# Mutating a minibinder against a PatA-like domain

The target, a PatA-like N-terminal domain-containing protein from Chloracidobacterium: MATSGNLADLDLLTLTQILCRAGRLAALELVQDEQRGWIYFENGRVVHATLNTLAGEPALLALLRWQAGQFRIMPGFYAPDQTLELSWPELTALVLNLPSGKWNVP

The starting binder, a helical protein of 92 residues: SAELREVMRRLEGAVEFGRNIARDFGDLDLGRLAAAIRIQNIARSVSESLPPVARERLRERRRELMGLGDRDSEDYREAEATLDAARERLAQ

Backbone model:
């Protein structure tokens, strides 16, 4: 039985921290409204992400902005592709270097 | 207060989450780590509106649940500050 919950209770950055620290093979399923995303973990690194038709870093960054939705952790699920190789420090650095103007409300 | 009750409820959820992780991965230490990370993040997200007595109770409960003793190291503190900054960037 897979661990699940909602992002309002446990945010995605914390989930990725946990799964990177785990160092285990896993997939994280994310669902918000009618959008479905996946983040894949191997050996403490994020190795792939998808959101609908997006893949790789664009998908990961879009997912990281979610503040609501449901998650499900799938131990032992292999990534269908290898588009990323981000350790936890590299992931946080990527987020910290994002331009802020893109998210500002007019 | 309602705020303290909500925080305590979230801490119980963090413990249950850790048990589920331990079950799903077959790894008790991983479950404890998952709970500890979540407990730490909950503690950091609590606003300054909590009275000092409630904040002290939260620290005591956190220490009990984590089982780490004085494992609030400089590394955890720095990692939490970085994580808070990242959350703030994503929310903008």
């Amino acid at each position: 039985m897979a661990t699940s919950g909602n992002l309002a209770d446990l945010d995605l950055l914390t989930l990725t921290q946990i799964l990177c620290r785990a160092g285990r093979l896993a997939a994280l399923e994310l669902v918000q409204d009618e959008q479905r995303g996946w983040i894949y973990f191997e050996n403490g690194r994020v190795v792939h992400a998808t959101l609908n038709t997006l893949a790789g870093e664009p998908a990961l960054l879009a997912l990281l902005r979610w503040q609501a939705g449901q998650f499900r952790i799938m131990p032992g699920f292999y990534a269908p592709d290898q588009t990323l190789e981000l350790s936890w420090p590299e992931l946080t650095a990527l987020v910290l270097n994002l331009p802020s103007g893109k998210w500002n409300v007019p | 207060s309602a705020e303290l009750r909500e925080v305590m409820r979230r801490l119980e959820g963090a413990v249950e989450f850790g048990r589920n992780i331990a079950r799903d991965f077959g790894d008790l230490d991983l479950g404890r780590l998952a709970a500890a990370i979540r407990i730490q993040n909950i503690a950091r997200s609590v606003s300054e509106s909590l009275p000092p007595v409630a904040r002290e109770r939260l620290r005591e409960r956190r220490r009990e649940l984590m089982g780490l003793g004085d494992r609030d190291s400089e590394d955890y503190r720095e990692a939490e500050a970085t994580l808070d900054a990242a959350r703030e960037r994503l929310a903008q």

The site centres on a target helix bearing L13, T14, Q17, I18 and R21. Around it lie strand residues T3, F71 and I73, an acidic loop with D9, L10 and D11, and a helical surface including W88 and V95.

None of these binders has been made or assayed; all structures and binding effects are computed. Below, residues belong to the binder unless marked as the target's.

## The target's strands and central helix

F17 lies against target T3, L10, I18, F71 and I73, I21 rests on target T3, and A34 grazes target I18. What does F17→H/I21→R/A34→I do?

It causes a large predicted loss, and the mutant cannot be placed reliably on the target. Polar side chains probably suit this mostly hydrophobic patch poorly, though extra bulk at 34 may contribute.

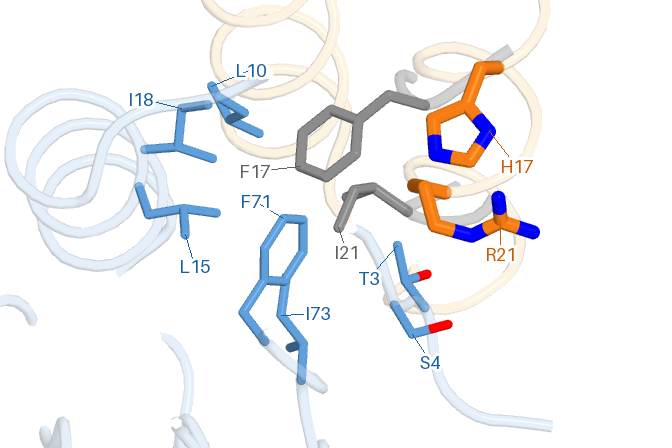
F17→H/I21→R is overlaid on the earlier pose near target T3, L10, F71 and I73, with old side chains gray, new ones orange and target residues blue. These views use one predicted model apiece and draw its polar contacts as dashes; the text counts only contacts that most of the models share.

N20 touches target T3, I37 leans on target I18 and R21, and S45 has no lasting contact. How does N20→D/I37→K/S45→G fare?

The modelled interaction gets stronger, and all three mutations are carried forward. D20 still touches target T3, while K37 lies along target T14 and hydrogen-bonds to target Q17. Elsewhere, R10 gains a salt bridge to target D9 as D27 loses one to target R24. Lysine's long chain and polar tip may suit this part of the helix, but its effect is not isolated.

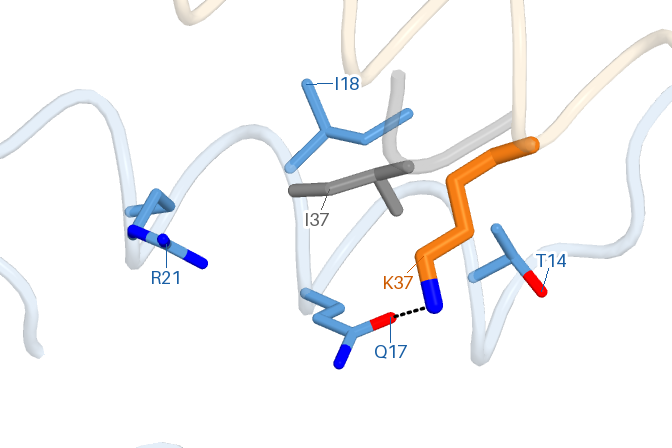
I37→K is shown with target T14, Q17, I18 and R21.

L30 nestles against target I18, R21 and A22. R89 touches target V95 and L96 and hydrogen-bonds to the backbone of target L96 and L98. What follows from L30→M/R89→F?

A large predicted loss follows, with no dependable bound arrangement. Phenylalanine cannot donate arginine's hydrogen bonds, and methionine may fit less snugly than leucine; either could be responsible.

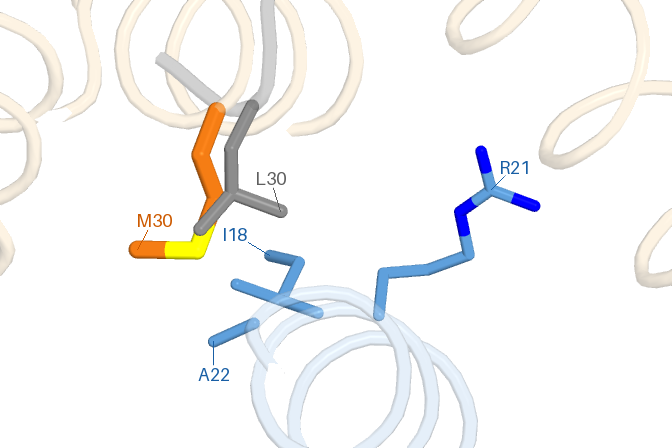
L30→M appears beside target I18, R21 and A22.

## The acidic loop and the helical surfaces

R38 forms a salt bridge with target D9. L90 sits against target L13, L64 and V95, its backbone hydrogen-bonded to target R65. How does R38→E/L90→H compare with the best design so far?

The modelled interaction gets much weaker. The binder shifts, E38 lies near the like charge of target D9, H90 only brushes target V105, and K37 loses its bond to target Q17. Repulsion at the acidic loop is a likely cause, perhaps compounded by the lost leucine packing.

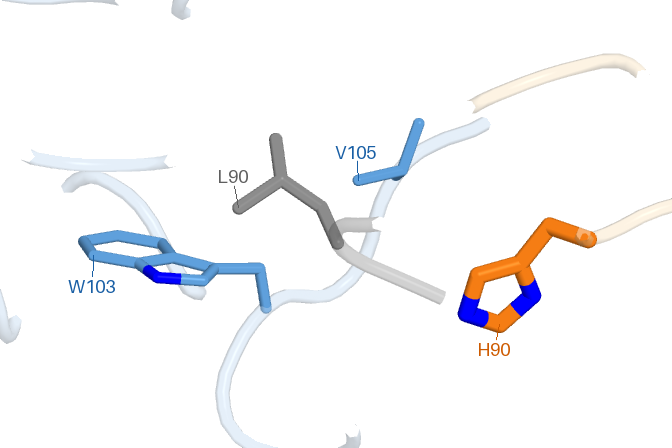
L90→H is shown near target W103 and V105, with the old binder overlaid on the new pose.

With R38 paired to target D9 and A79 just reaching target Q17 and W88, what comes of R38→N/A79→V?

The result is a predicted loss. N38 touches target L10 and V79 meets target W88, but the salt bridge goes, as does the hydrogen bond from N41 to target D11. The added packing apparently cannot make up for removing a positive charge beside the loop.

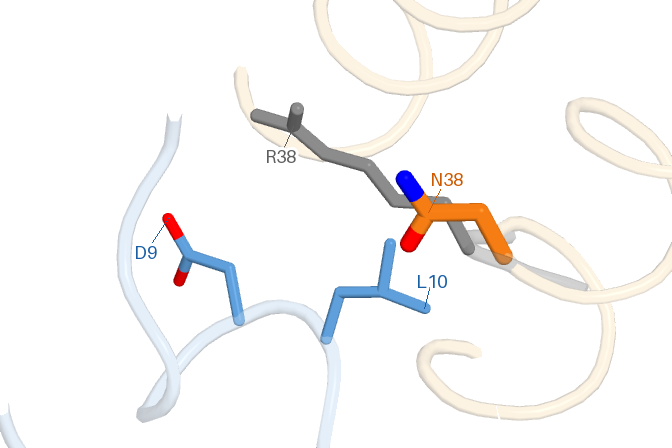
R38→N is drawn with target D9 and L10.

R10 also forms a salt bridge with target D9, and N41 hydrogen-bonds to target D11. Which way does R10→L/N41→D move the prediction?

The modelled interaction weakens. The new leucine has no steady partner. D41 hydrogen-bonds to target T14 and the backbone of target D11, but brings its charge close to that aspartate. Repulsion and the missing salt bridge plausibly outweigh the new bonds.

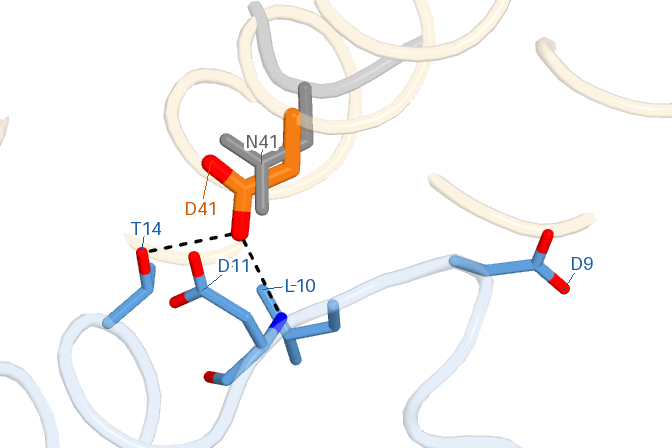
N41→D sits among target D9, L10, D11 and T14.

Suppose R38, the partner of target D9, and L90, against target L13, L64 and V95, are changed by R38→K/L90→Q. What happens?

Predicted binding is about unchanged, and the mutant is not kept. In a shifted pose, K38 skims target D9 and L10, Q90 hydrogen-bonds to the backbone of target W103, Y76 meets target R21 and W88, and D75 meets target P89. These contacts may offset those lost. The contrast with R38→E/L90→H suggests that positive charge at 38 matters, although position 90 differs too.

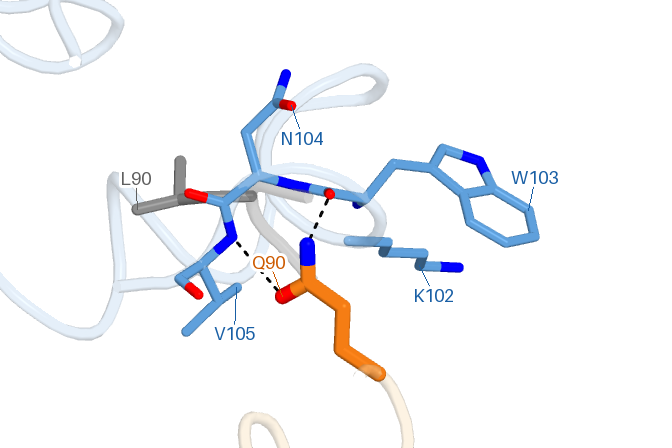
L90→Q is shown with target K102, W103, N104 and V105, the old binder overlaid on the new pose.

L30 contacts target I18, R21 and A22, while A85 scarcely reaches target L96. What is the effect of L30→R/A85→L?

The predicted loss is large, and no trustworthy pose emerges. Arginine would put a charge against hydrophobic residues and beside target R21, which seems unfavourable; the larger residue at 85 could also interfere.

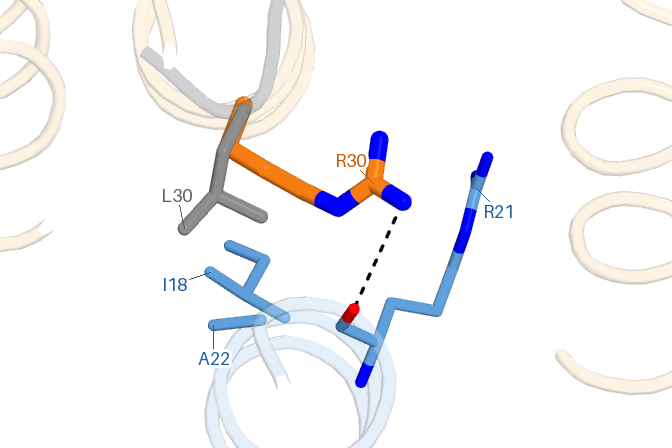
L30→R is drawn with target I18, R21 and A22.

What about L30→H/A79→I, which changes the same leucine and the alanine at the fringe of target Q17 and W88?

The modelled interaction becomes far weaker, leaving the binder's placement uncertain. Every replacement of L30 so far accompanies a large loss, suggesting that its branched, nonpolar shape matters, but each comes with another mutation.

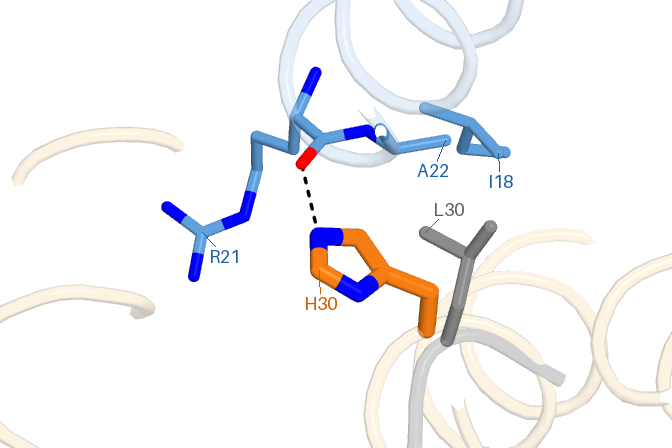
L30→H appears next to target I18, R21 and A22.

N41 hydrogen-bonds to target D11, and A54, in helix 3, has no regular target contact. What does N41→A/A54→V bring?

It brings a predicted gain and becomes the best design so far. A41 only grazes target D9, while R38 adds packing against target L10. The asparagine's bond appears dispensable, and a small neutral residue may let R38 settle against the loop. V54 makes no steady contact, though an indirect contribution is possible.

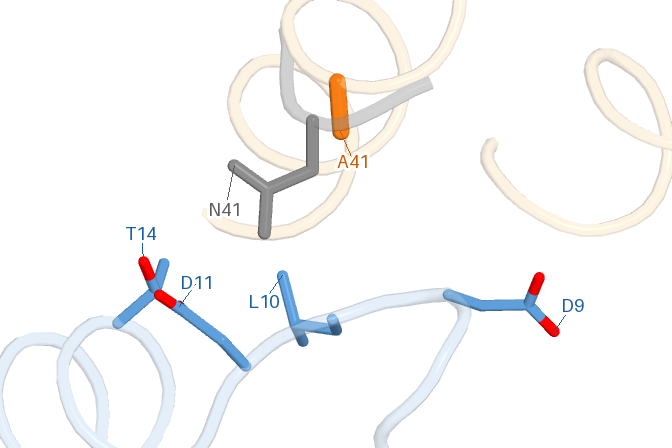
N41→A is shown with target D9, L10, D11 and T14.

## The outskirts of the interface

Neither I39 in helix 2 nor R59 in helix 3 consistently touches the target. How does I39→M/R59→L turn out?

It gives a predicted loss. Neither replacement engages the target, so the contacts do not explain the result.

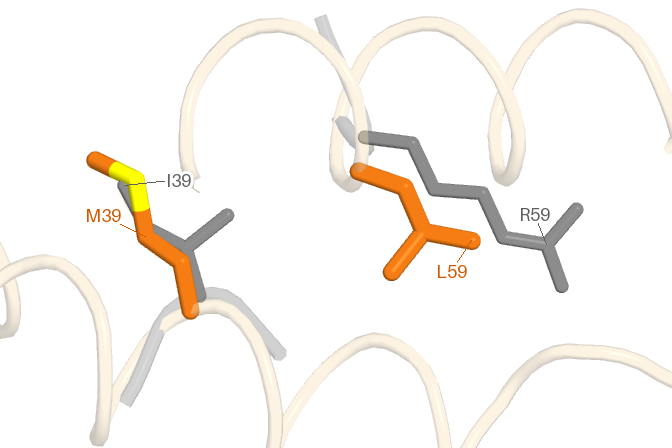
I39→M/R59→L is shown with no target residue near enough to draw.

G13 in helix 1, P51 in a loop and D75 in helix 4 also lack steady target partners. What results from G13→A/P51→R/D75→N?

The modelled interaction gets much weaker. The new residues find no partners either, and an effect on the binder's shape or charge is only a guess.

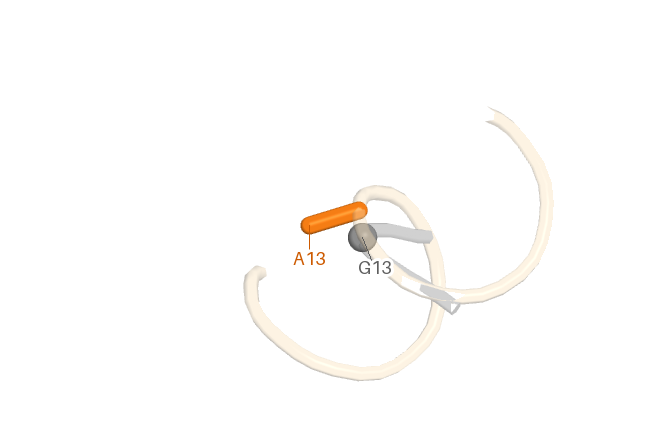
G13→A is shown without any target residue in drawing range.

What if two of these non-contacting positions are changed together, as I39→M/D75→N?

There is a large predicted loss, even though R44 gains a salt bridge to target D11. M39 and N75 remain without lasting contacts. D75→N is common to this large loss and the previous one, which makes it a suspect, but the interface offers no mechanism.

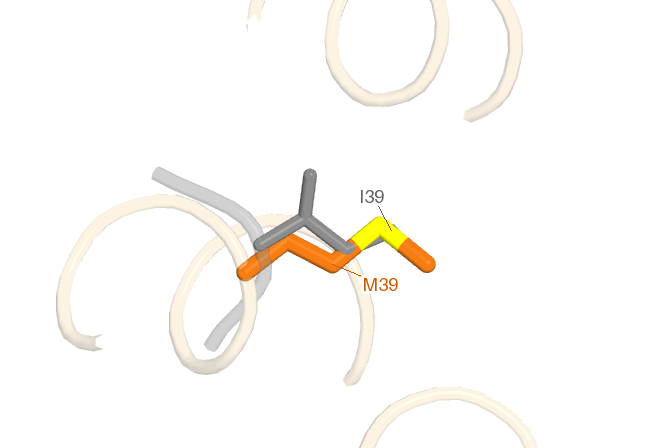
I39→M appears with no target residue close enough to include.

## The strand surface and its neighbours

I21 lightly touches target T3 and I73, D24 hydrogen-bonds to target T3 and rests on target P75, and A91 has no stable contact. How does I21→F/D24→N/A91→G perform?

The modelled interaction gets weaker. F21 reaches target I18 and I73, N24 hydrogen-bonds to target T3 and the backbone of target M1, and the G91 backbone bonds to target Q67. However, F17 loses target I73, D20 loses target T3, and A34 loses target I18. The new ring may displace its neighbours more than it adds to them.

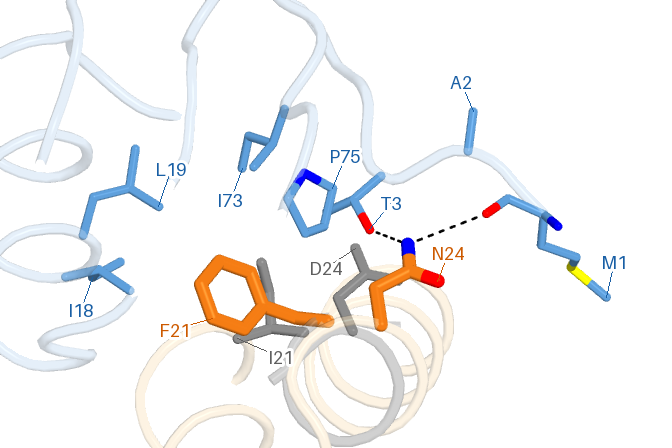
I21→F/D24→N is drawn with target residues including M1, T3, I18, I73 and P75.

I21 skirts target T3 and I73, R38 engages target D9 and L10, and A79 brushes target W88. Where does I21→E/R38→L/A79→V lead?

It leads to a large predicted loss, without a reliable model of the complex. Leucine cannot keep the salt bridge, and glutamate would bring charge near hydrophobic target I73; both may contribute.

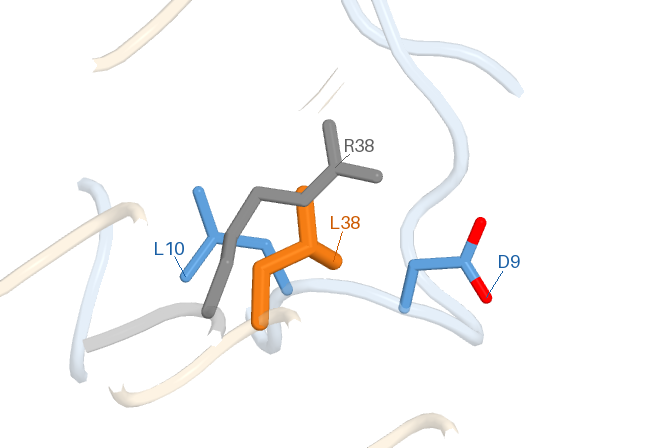
R38→L is shown beside target D9 and L10.

F25 lies among target L19, A22, R24, A26, I73 and P75, and L30 against target I18, R21 and A22. K37 touches target T14 and hydrogen-bonds to target Q17. What does F25→L/L30→K/K37→Q do?

The modelled interaction is far weaker, and no convincing pose remains. Losing the broad aromatic ring and placing lysine beside target R21 are both plausible causes, inseparable here from the change at 37.

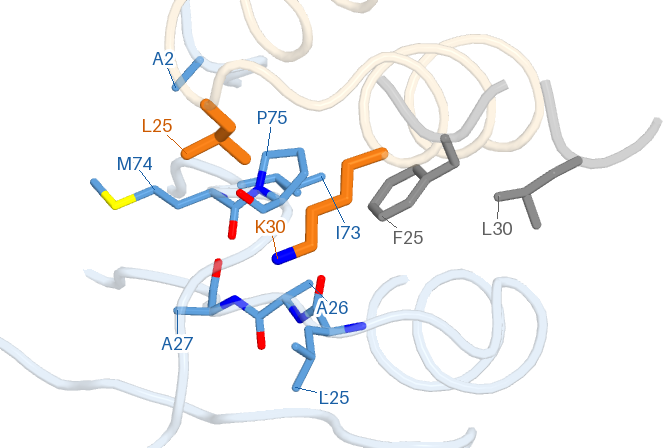
F25→L/L30→K is overlaid on the earlier pose near target L25, A26, I73 and P75.

## The whole interface

The best design overall carries N20→D/I37→K/S45→G and N41→A/A54→V, a large predicted gain over the start, with a confidently modelled interface.

Its sequence: SAELREVMRRLEGAVEFGRDIARDFGDLDLGRLAAAKRIQAIARGVSESLPPVVRERLRERRRELMGLGDRDSEDYREAEATLDAARERLAQ

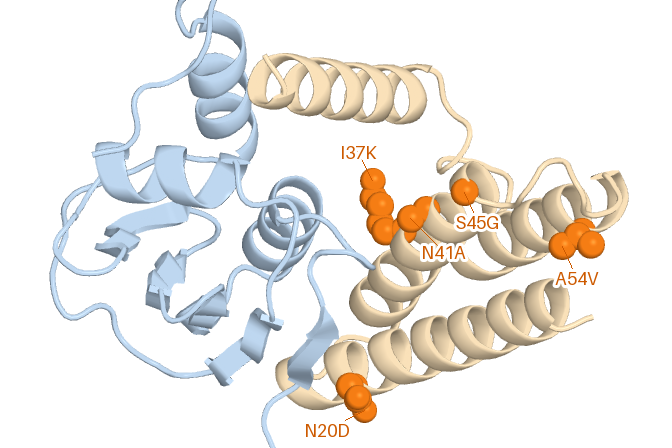
The final complex has the target in pale blue, the binder in pale orange and side chains that differ from the start as orange spheres.

The predictions favour a hydrophobic core, with aromatic F17 and F25 over the target's strands and adjoining helix, and leucine at 30 against target I18, R21 and A22. Along binder helix 4, L83, A86 and L90 cover target L13, W88 and V95, while R89 hydrogen-bonds to target backbone. Glutamine at 90 is tolerated in one shifted pose.

Around that core, they favour positive side chains facing the acidic loop: R10 and R38 at target D9, and R87 at target D11. They also favour lysine at 37 reaching target Q17, a hydrogen-bonding D24 at target T3, and a small neutral residue at 41.

Because the mutations come in groups, these preferences are inferences. On that basis, the predictions argue against acidic residues at 38 or 41, removing the positive charges near target D9, replacing F17, F25 or L30, and adding charge or bulk at 21. They also favour keeping I39 and D75, although neither steadily touches the target.